Mutating a minibinder against a Ruegeria MliC family protein

The target is an MliC family protein from Ruegeria.

Target sequence: MTLVRSIAASLILASLGFAATAQIDILSVTFSCEDNTEIPVSYFNATDGSGAAAMVIDGELIAMRQAESGSGVRYISEGAEGTYTLRSKGWDALISYQASGNTAPEQLLLANCTSR

Starting binder sequence: NYFAFSPDSPEFQRFYEMIKKQAKSRKSKKKSKKSKKSKGGRLSLDELEKFENAEDFYDAFMRLFSAQN

Computed backbone of the complex, before any changes:
């Protein structure tokens, strides 16, 4: 029985190539919402399961982090004046806004958003 | 920063082009309201119009995630 442990070093070199690059998928859609309002949204999905989104509302690009959700996916953007939330499930989405402060409830900003 | 992505990727280049197109189409609607400075987590389309390449936009965009209050 020959103990050839030095062979493992060559296999380690083979694994270096694909660990050096993290990949991000970016998927862009335009949601059609109430009153024919169109909201461009881009989703950024990393290979480690993390996610982000960006949407254009009222002349501003809003960067959002993925947050926990019981169904579908939820994205949150916290700003000084308030927080945007994008909730996406299937081809549908809801966009809500919560003004800064502990007493303000989340308000539905755009309903019936669909990408199909 | 939540994840690393490259400004050189074809997907990010298309995202940048889409955003620049959104900024250009808003020129037909003269903006005279809310000349607020950009804040953490927000980037106005007027500011987006001024980027000349995807790399500068990438830097500004990534700062939006870390600059949120």
């Amino acid at each position: 029985m020959t103990l050839v442990r030095s062979i493992a070093a060559s296999l380690i070199l083979a694994s270096l190539g694909f660990a050096a690059t993290a990949q991000i998928d970016i998927l862009s859609v335009t949601f059609s919402c109430e009153d024919n309002t169109e909201i461009p949204v881009s989703y950024f999905n990393a290979t480690d399961g993390s996610g982000a989104a960006a949407m254009v509302i009222d002349g501003e690009l809003i960067a959002m982090r993925q947050a926990e959700s019981g169904s579908g996916v939820r994205y949150i953007s916290e700003g000084a004046e308030g927080t945007y939330t994008l909730r996406s499930k299937g081809w549908d989405a809801l966009i809500s806004y919560q003004a800064s402060g502990n007493t303000a409830p989340e308000q539905l900003l755009l309903a019936n958003c669909t990408s199909r | 920063n939540y994840f690393a992505f490259s400004p050189d990727s074809p997907e990010f280049q298309r995202f940048y082009e889409m955003i620049k197109k959104q900024a250009k189409s808003r020129k037909s609607k003269k903006k005279s309201k809310k000349s607020k400075k950009s804040k953490g987590g927000r980037l106005s389309l007027d500011e987006l119009e001024k980027f000349e390449n995807a790399e500068d936009f990438y830097d500004a965009f990534m700062r939006l995630f870390s600059a949120q209050n």

All structures here are predicted by computer, and every outcome is calculated from the modelled interface rather than measured.

Round 1 tries L43M on the starting design, and the mutation is predicted to be harmless. The binder's L43 sits in a strand and forms a backbone-to-backbone hydrogen bond with target L61. Methionine keeps that bond, as one might expect of a contact that uses no side-chain atoms. Elsewhere, binder F65 picks up target M64 to no apparent benefit. Only improvements are carried forward, so the starting design remains the current lead.

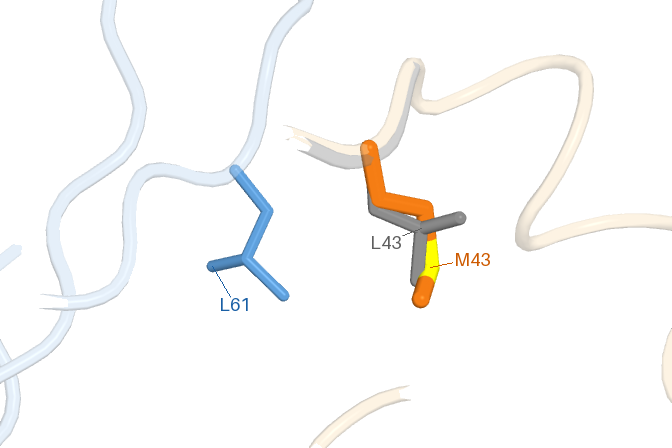
L43M beside target L61, with the old side chain in gray, the new one in orange and the target in blue. The close-ups each come from a single predicted structure, whose polar contacts are dashed; only those that persist from model to model count as bonds in the text.

In round 2, R26E+L45W, the modelled interface deteriorates. Binder position 26, in the first helix, has no stable contact with the target before or after. L45, in the binder's second helix, rests against target V56 and G59, while tryptophan keeps the G59 contact and its backbone hydrogen bond but loses V56. The large ring may fit this spot poorly, though the pairing prevents us from blaming either mutation alone. Both are dropped.

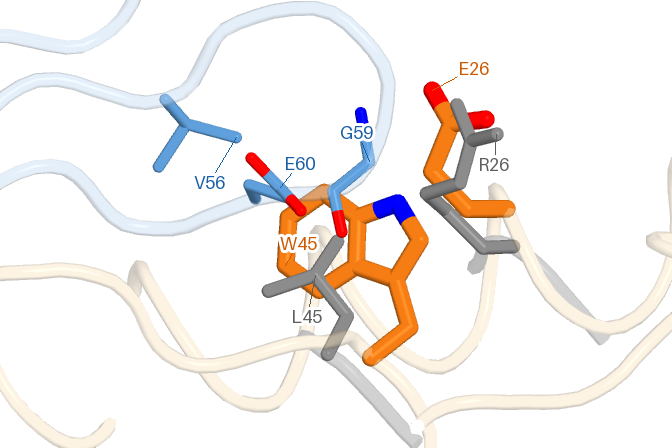
R26E+L45W, shown with target V56, G59 and E60.

Round 3 brings F3I, with a neutral predicted effect. In the binder's N-terminal loop, F3 lies against target I24 and A52. Isoleucine holds on to I24 and trades A52 for target F44 and G51. One set of hydrophobic contacts seems to stand in for another, and the mutation is not kept.

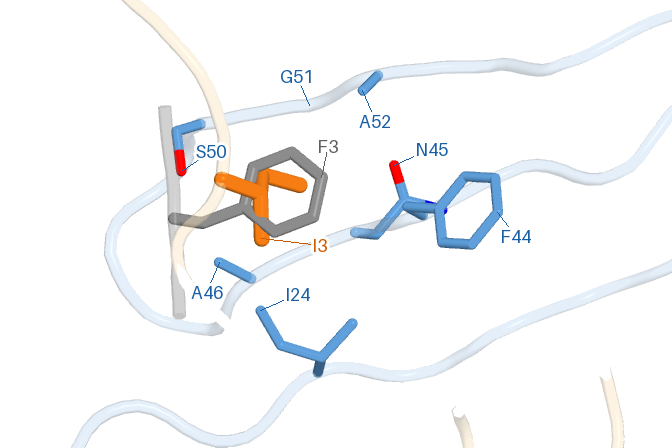
F3I among target residues including I24, F44, G51 and A52.

K36Y, in round 4, leaves predicted binding about where it was. The binder's loop residue K36 forms a salt bridge with target E81, whereas tyrosine finds no lasting partner. Binder K39 now meets E81, which may compensate, or the bridge may have been worth little, as is common for charge pairs exposed to water. The current lead keeps its lysine.

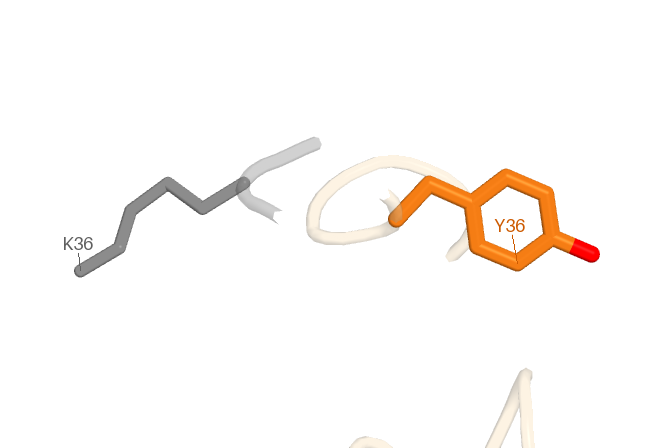
K36Y, with the old binder overlaid on the new pose and no target residue near enough to draw.

Round 5 tests Y2D, and the modelled interface is essentially no better or worse. Near the binder's N-terminus, tyrosine only grazes target S50, and aspartate only grazes target D48. With so little contact, even exchanging an aromatic ring for a negative charge appears to matter little. Y2 stays.

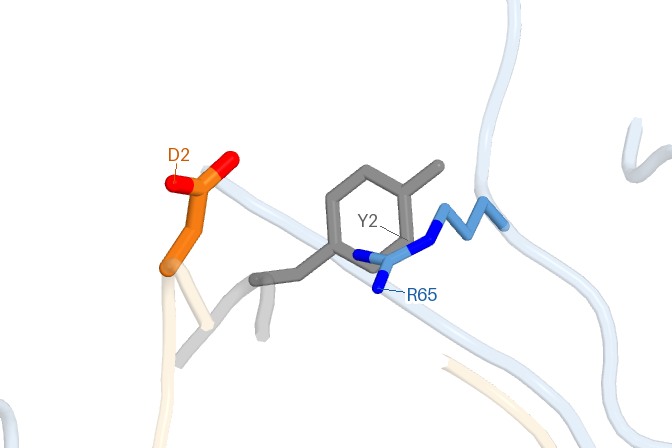
Y2D, shown with target R65.

Round 6 introduces M18T, which is predicted neither to improve nor to impair binding. M18, in the binder's first helix, makes faint contact with target S28, P40 and S42. The shorter threonine has no consistent contact, suggesting that methionine was contributing little here. The current lead is unchanged.

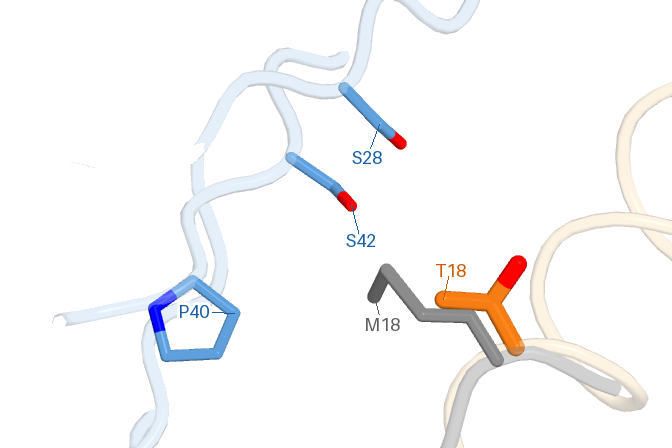
M18T near target S28, P40 and S42.

With M18S in round 7, the predicted effect is again neutral. Serine also gives up the light contacts with target S28, P40 and S42, while elsewhere binder R42 comes to lie against target E60. Two small polar replacements now point to position 18 as a tolerant site at the edge of the interface. Neither is adopted.

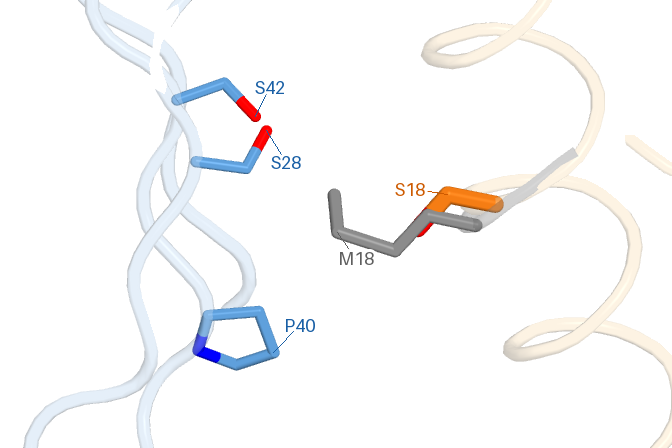
M18S near target S28, P40 and S42.

Round 8 makes G41M, and the result is expected to be a weaker binder. G41 lies in the loop just before the binder's strand, and its backbone hydrogen-bonds to that of target A63. Methionine preserves the bond and adds packing against target A63 and M64. However, binder Q68 loses its hydrogen bonds to the backbone of target A63 and E78. A plausible reading is that the new side chain crowds the binder's own C-terminal tail, costing more than it gains. The mutation is discarded.

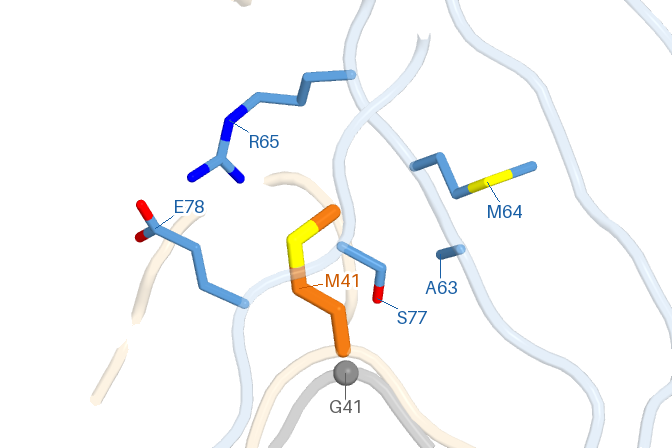
G41M with target A63, M64, R65, S77 and E78.

Round 9 tries G41I, which is predicted to impair binding as well. Isoleucine touches target G79 but lacks glycine's backbone bond to target A63. Binder Q68 again loses its bond to A63, and binder F65 loses its backbone hydrogen bond to target R65. A new salt bridge between binder R42 and target E60 does not rescue the design. Both substitutions suggest there is little room for a bulky side chain here, and glycine stays.

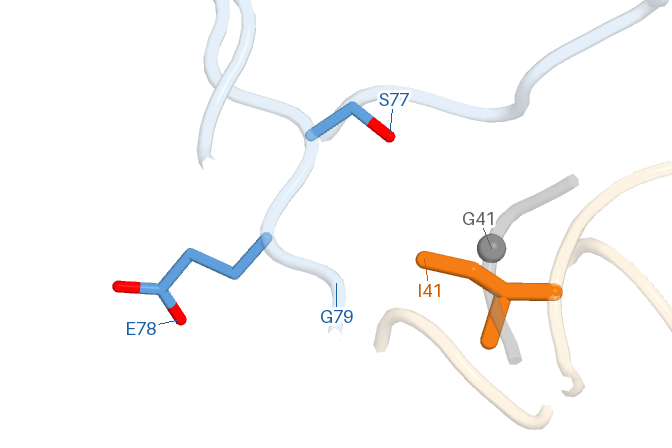
G41I with target S77, E78 and G79.

In round 10, F5M, the modelled interface improves. This binder loop position lies against target I24 and F44 whether it holds phenylalanine or methionine, so the contacts alone do not explain the gain. A flexible chain may settle onto these hydrophobic residues more comfortably than a rigid ring. The F5M design becomes the current lead.

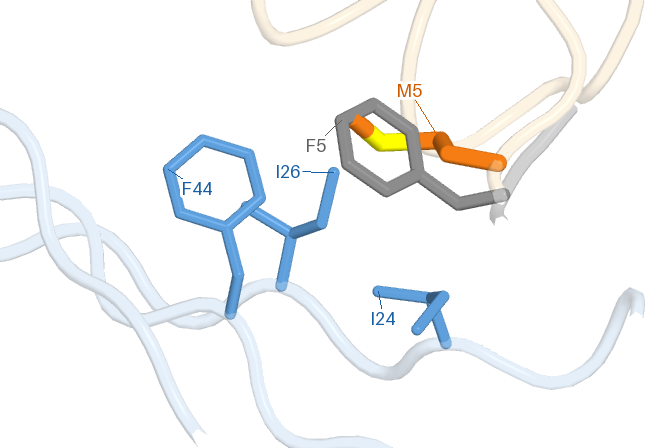
F5M beside target I24, I26 and F44.

Round 11 tests I19M, and the predicted effect is positive. From the binder's first helix, I19 reaches target L61, while methionine reaches both L61 and target V56. Its longer, unbranched chain probably covers this hydrophobic patch more fully. Other contacts shift too: binder M18 settles against target S28, binder Q68 gains a hydrogen bond to target S77, and binder L43 takes up packing against L61 as binder L48 lets go. I19M joins F5M in the current lead.

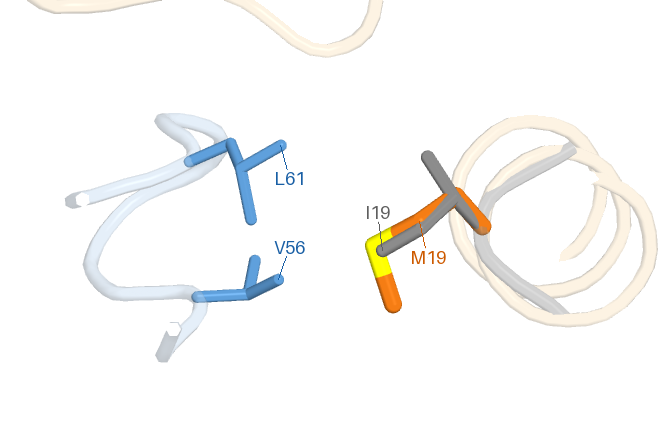
I19M beside target V56 and L61.

L43Y, in round 12, is predicted to be very harmful. In the current lead, binder L43 both hydrogen-bonds to the backbone of target L61 and nestles against that residue. Tyrosine retains only the hydrogen bond. Farther away, binder F65 loses its packing against target R65, and binder Q68 its bond to target S77. The large ring with its polar tip may disturb how the neighbouring parts of the binder sit on the target. It is not kept.

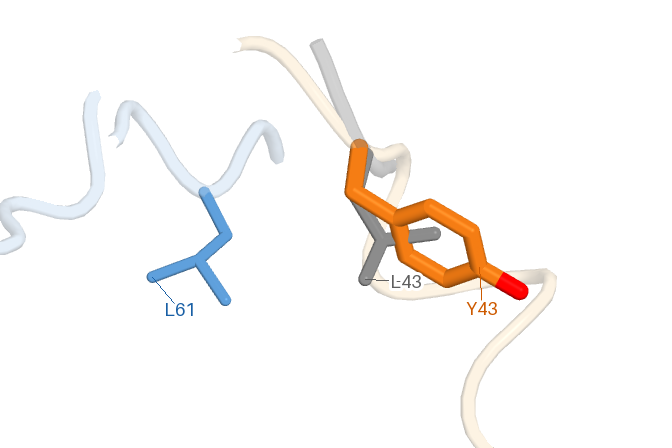
L43Y next to target L61.

Round 13 brings S66A, with no real change in predicted binding. S66, in the binder's third helix, just brushes target R65, and alanine makes no persistent contact. The hydroxyl seems dispensable, but removing it brings no advantage, so the current lead stands.

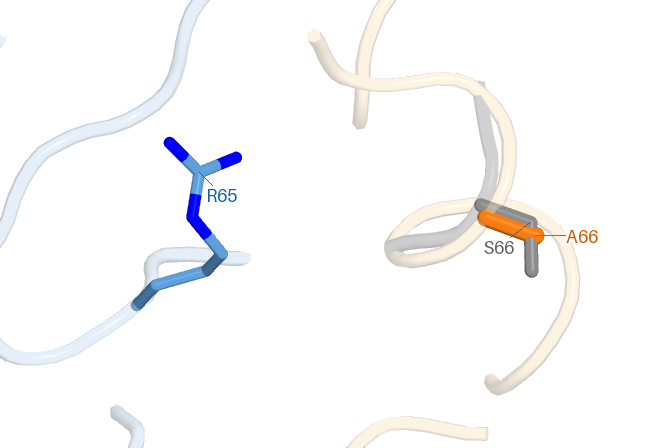
S66A near target R65.

Round 14 tries L43F, and the modelled interface deteriorates. Phenylalanine keeps both the backbone bond and the packing with target L61, which may be why it fares less badly than tyrosine. Its own contacts do not account for the decline, although binder Q68 once more loses its bond to target S77. Since methionine was tolerated in the starting design, the likely difficulty is the shape of an aromatic ring. Leucine stays.

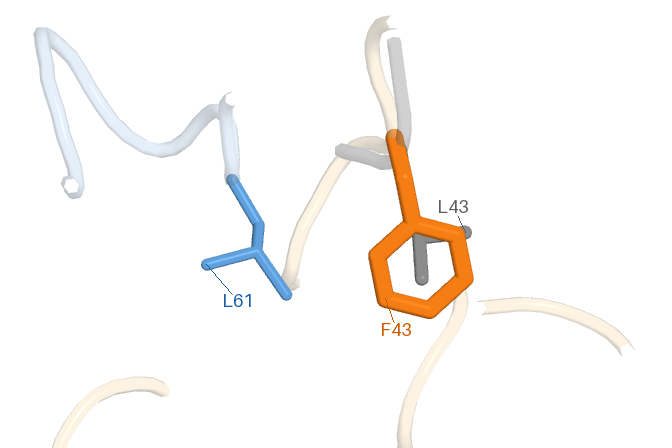
L43F next to target L61.

Round 15 combines A60I+N69Q, giving what is expected to be a much weaker binder. Binder position 60, in the third helix, has no stable target contact as either residue. At the binder's C-terminus, N69 skims target E78, and glutamine loses even that. The wider interface rearranges: binder L43 and L64 lose their packing against target L61 and A63 respectively, and binder F65 gains target F44 and A53 but loses its backbone bond to target R65. A bulkier residue at 60 could be upsetting the binder's internal packing, but neither mutation is tested alone. Both are dropped.

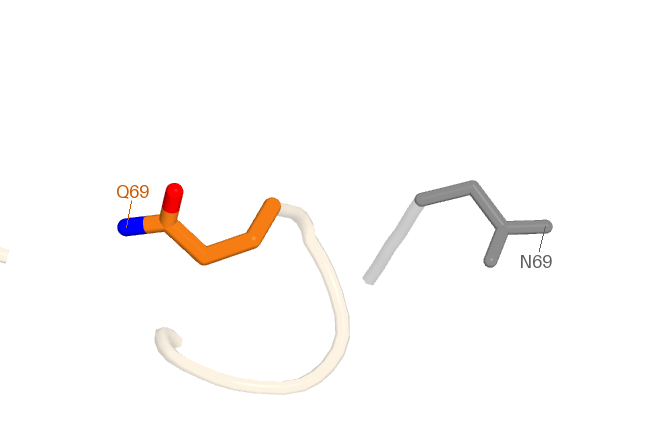
N69Q, with the old binder overlaid on the new pose and no target residue close enough to show.

K39R, in round 16, is predicted to be harmless. The binder's loop lysine makes glancing contact with target E60, and arginine makes similarly slight contact with target E81. The positive charge is preserved, and neither side chain firmly engages its acidic neighbour. The current lead is retained.

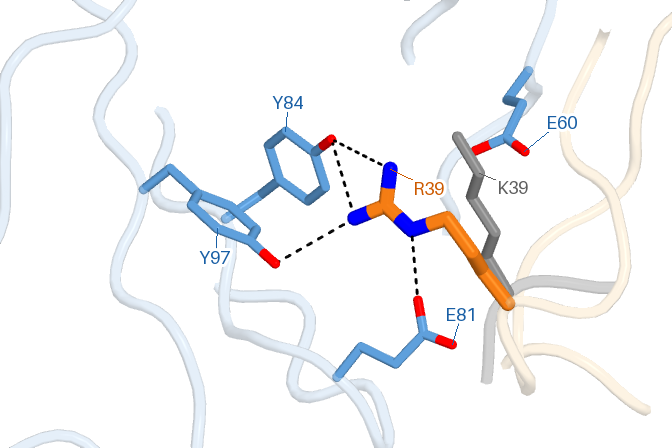
K39R with target E60, E81, Y84 and Y97.

Round 17 pairs R14K+M18I, and the modelled interface holds about level. Both sit in the binder's first helix. Position 14 has no regular contact with the target either way, while at 18 the packing against target S28 fades to a light touch. This agrees with the tolerance seen for threonine and serine. Neither mutation is carried forward.

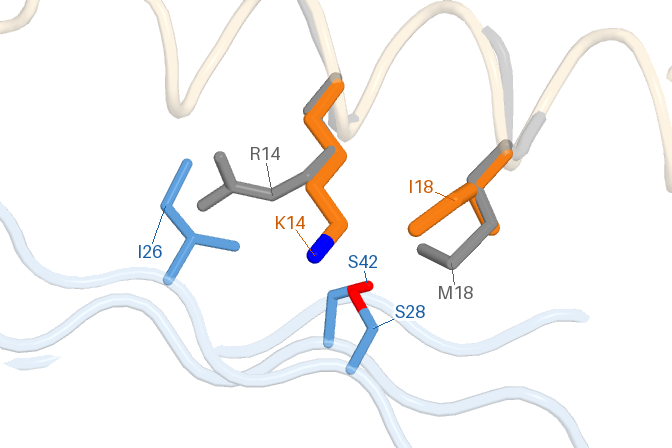
R14K+M18I with target I26, S28 and S42.

Round 18 combines F3L+S9E, which is predicted to improve binding. Leucine at binder position 3 keeps the partners that phenylalanine has in the current lead, target I24, F44 and A52. In the same loop, binder S9 has no stable contact, but glutamate lies along target Q23 and I24 and hydrogen-bonds to their backbone. A carboxylate is well suited to accepting bonds from exposed backbone NH groups. Elsewhere, binder Y2 settles against target S50, and binder E11 ends up near the like-charged target D25. The new hydrogen bonds are a tempting explanation, but the gain belongs to the pair, and both mutations enter the current lead.

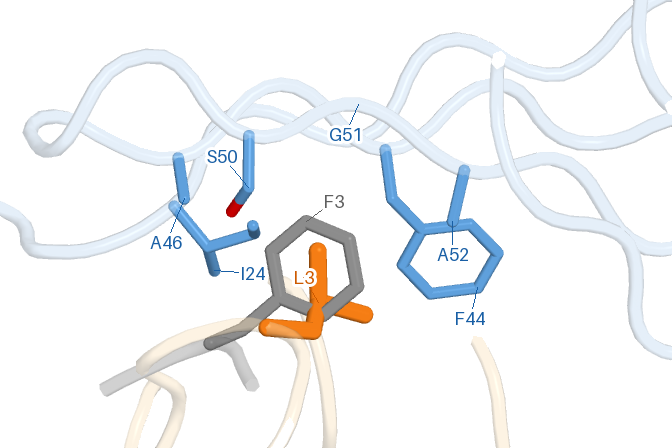
F3L among target residues including I24, F44 and A52.

Round 19 tests A4P, and the predicted effect is negligible. Alanine in this binder loop makes only fleeting contacts, whereas proline sits against target A22, A46 and D48. Binder Y2 trades target S50 for target A52 and a bond to the backbone of target Q66, while binder E9 loses its packing against target I24. The gains and losses may simply cancel, and A4P is not kept.

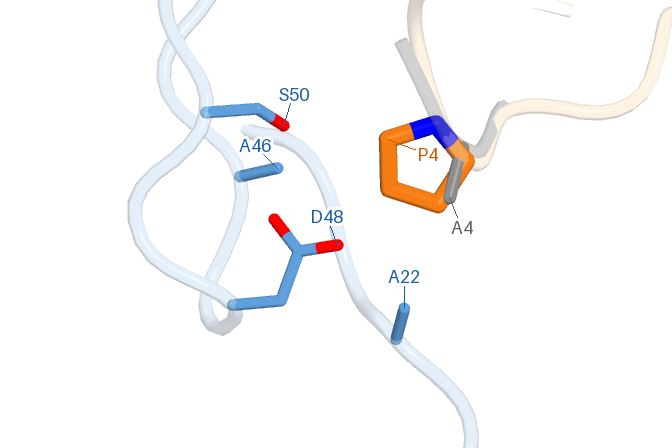
A4P with target A22, A46, D48 and S50.

The best design overall is the one from round 18, carrying F3L+F5M+S9E+I19M. Its interface is predicted with confidence, and it is expected to be a far stronger binder than the starting design.

Final binder sequence: NYLAMSPDEPEFQRFYEMMKKQAKSRKSKKKSKKSKKSKGGRLSLDELEKFENAEDFYDAFMRLFSAQN

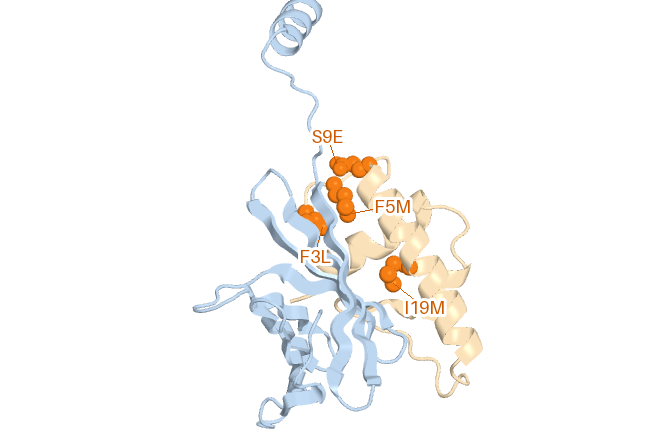
The whole final complex, with the target in pale blue, the binder in pale orange and the side chains that differ from the start as orange spheres.

Against this target, the predictions favor hydrophobic side chains that match the shape of its strands. Binder positions 3 and 5 cover target I24 and F44, with methionine preferred over phenylalanine at 5, and leucine, isoleucine or phenylalanine all workable at 3. Target V56 and L61 form another patch, met by methionine at binder position 19, with binder L45 also touching V56. The binder's F15, F57, F61, L64 and F65 together cover target F44, A52, A54, L61 and A63, although no alternatives are tested at those positions.

The favored polar contacts mostly involve the target's backbone. Binder L43 and L45 pair their backbones with target L61 and G59, and binder R42 bonds to that of target G82. Binder Q68 does likewise with target A63 and E78, and binder E9, introduced together with L3, with target Q23 and I24. Binder positions 2, 4, 14, 18, 36, 39 and 66 accept the substitutions tried with little predicted effect.

The predictions argue for keeping glycine at binder position 41 and avoiding aromatic rings at 43, and against the pairs R26E+L45W and A60I+N69Q. All of these unfavorable changes add bulk somewhere, and most cost contacts away from the mutated site. What the models favor is a side chain that improves the local fit while leaving the binder's strand and C-terminal end seated on the target.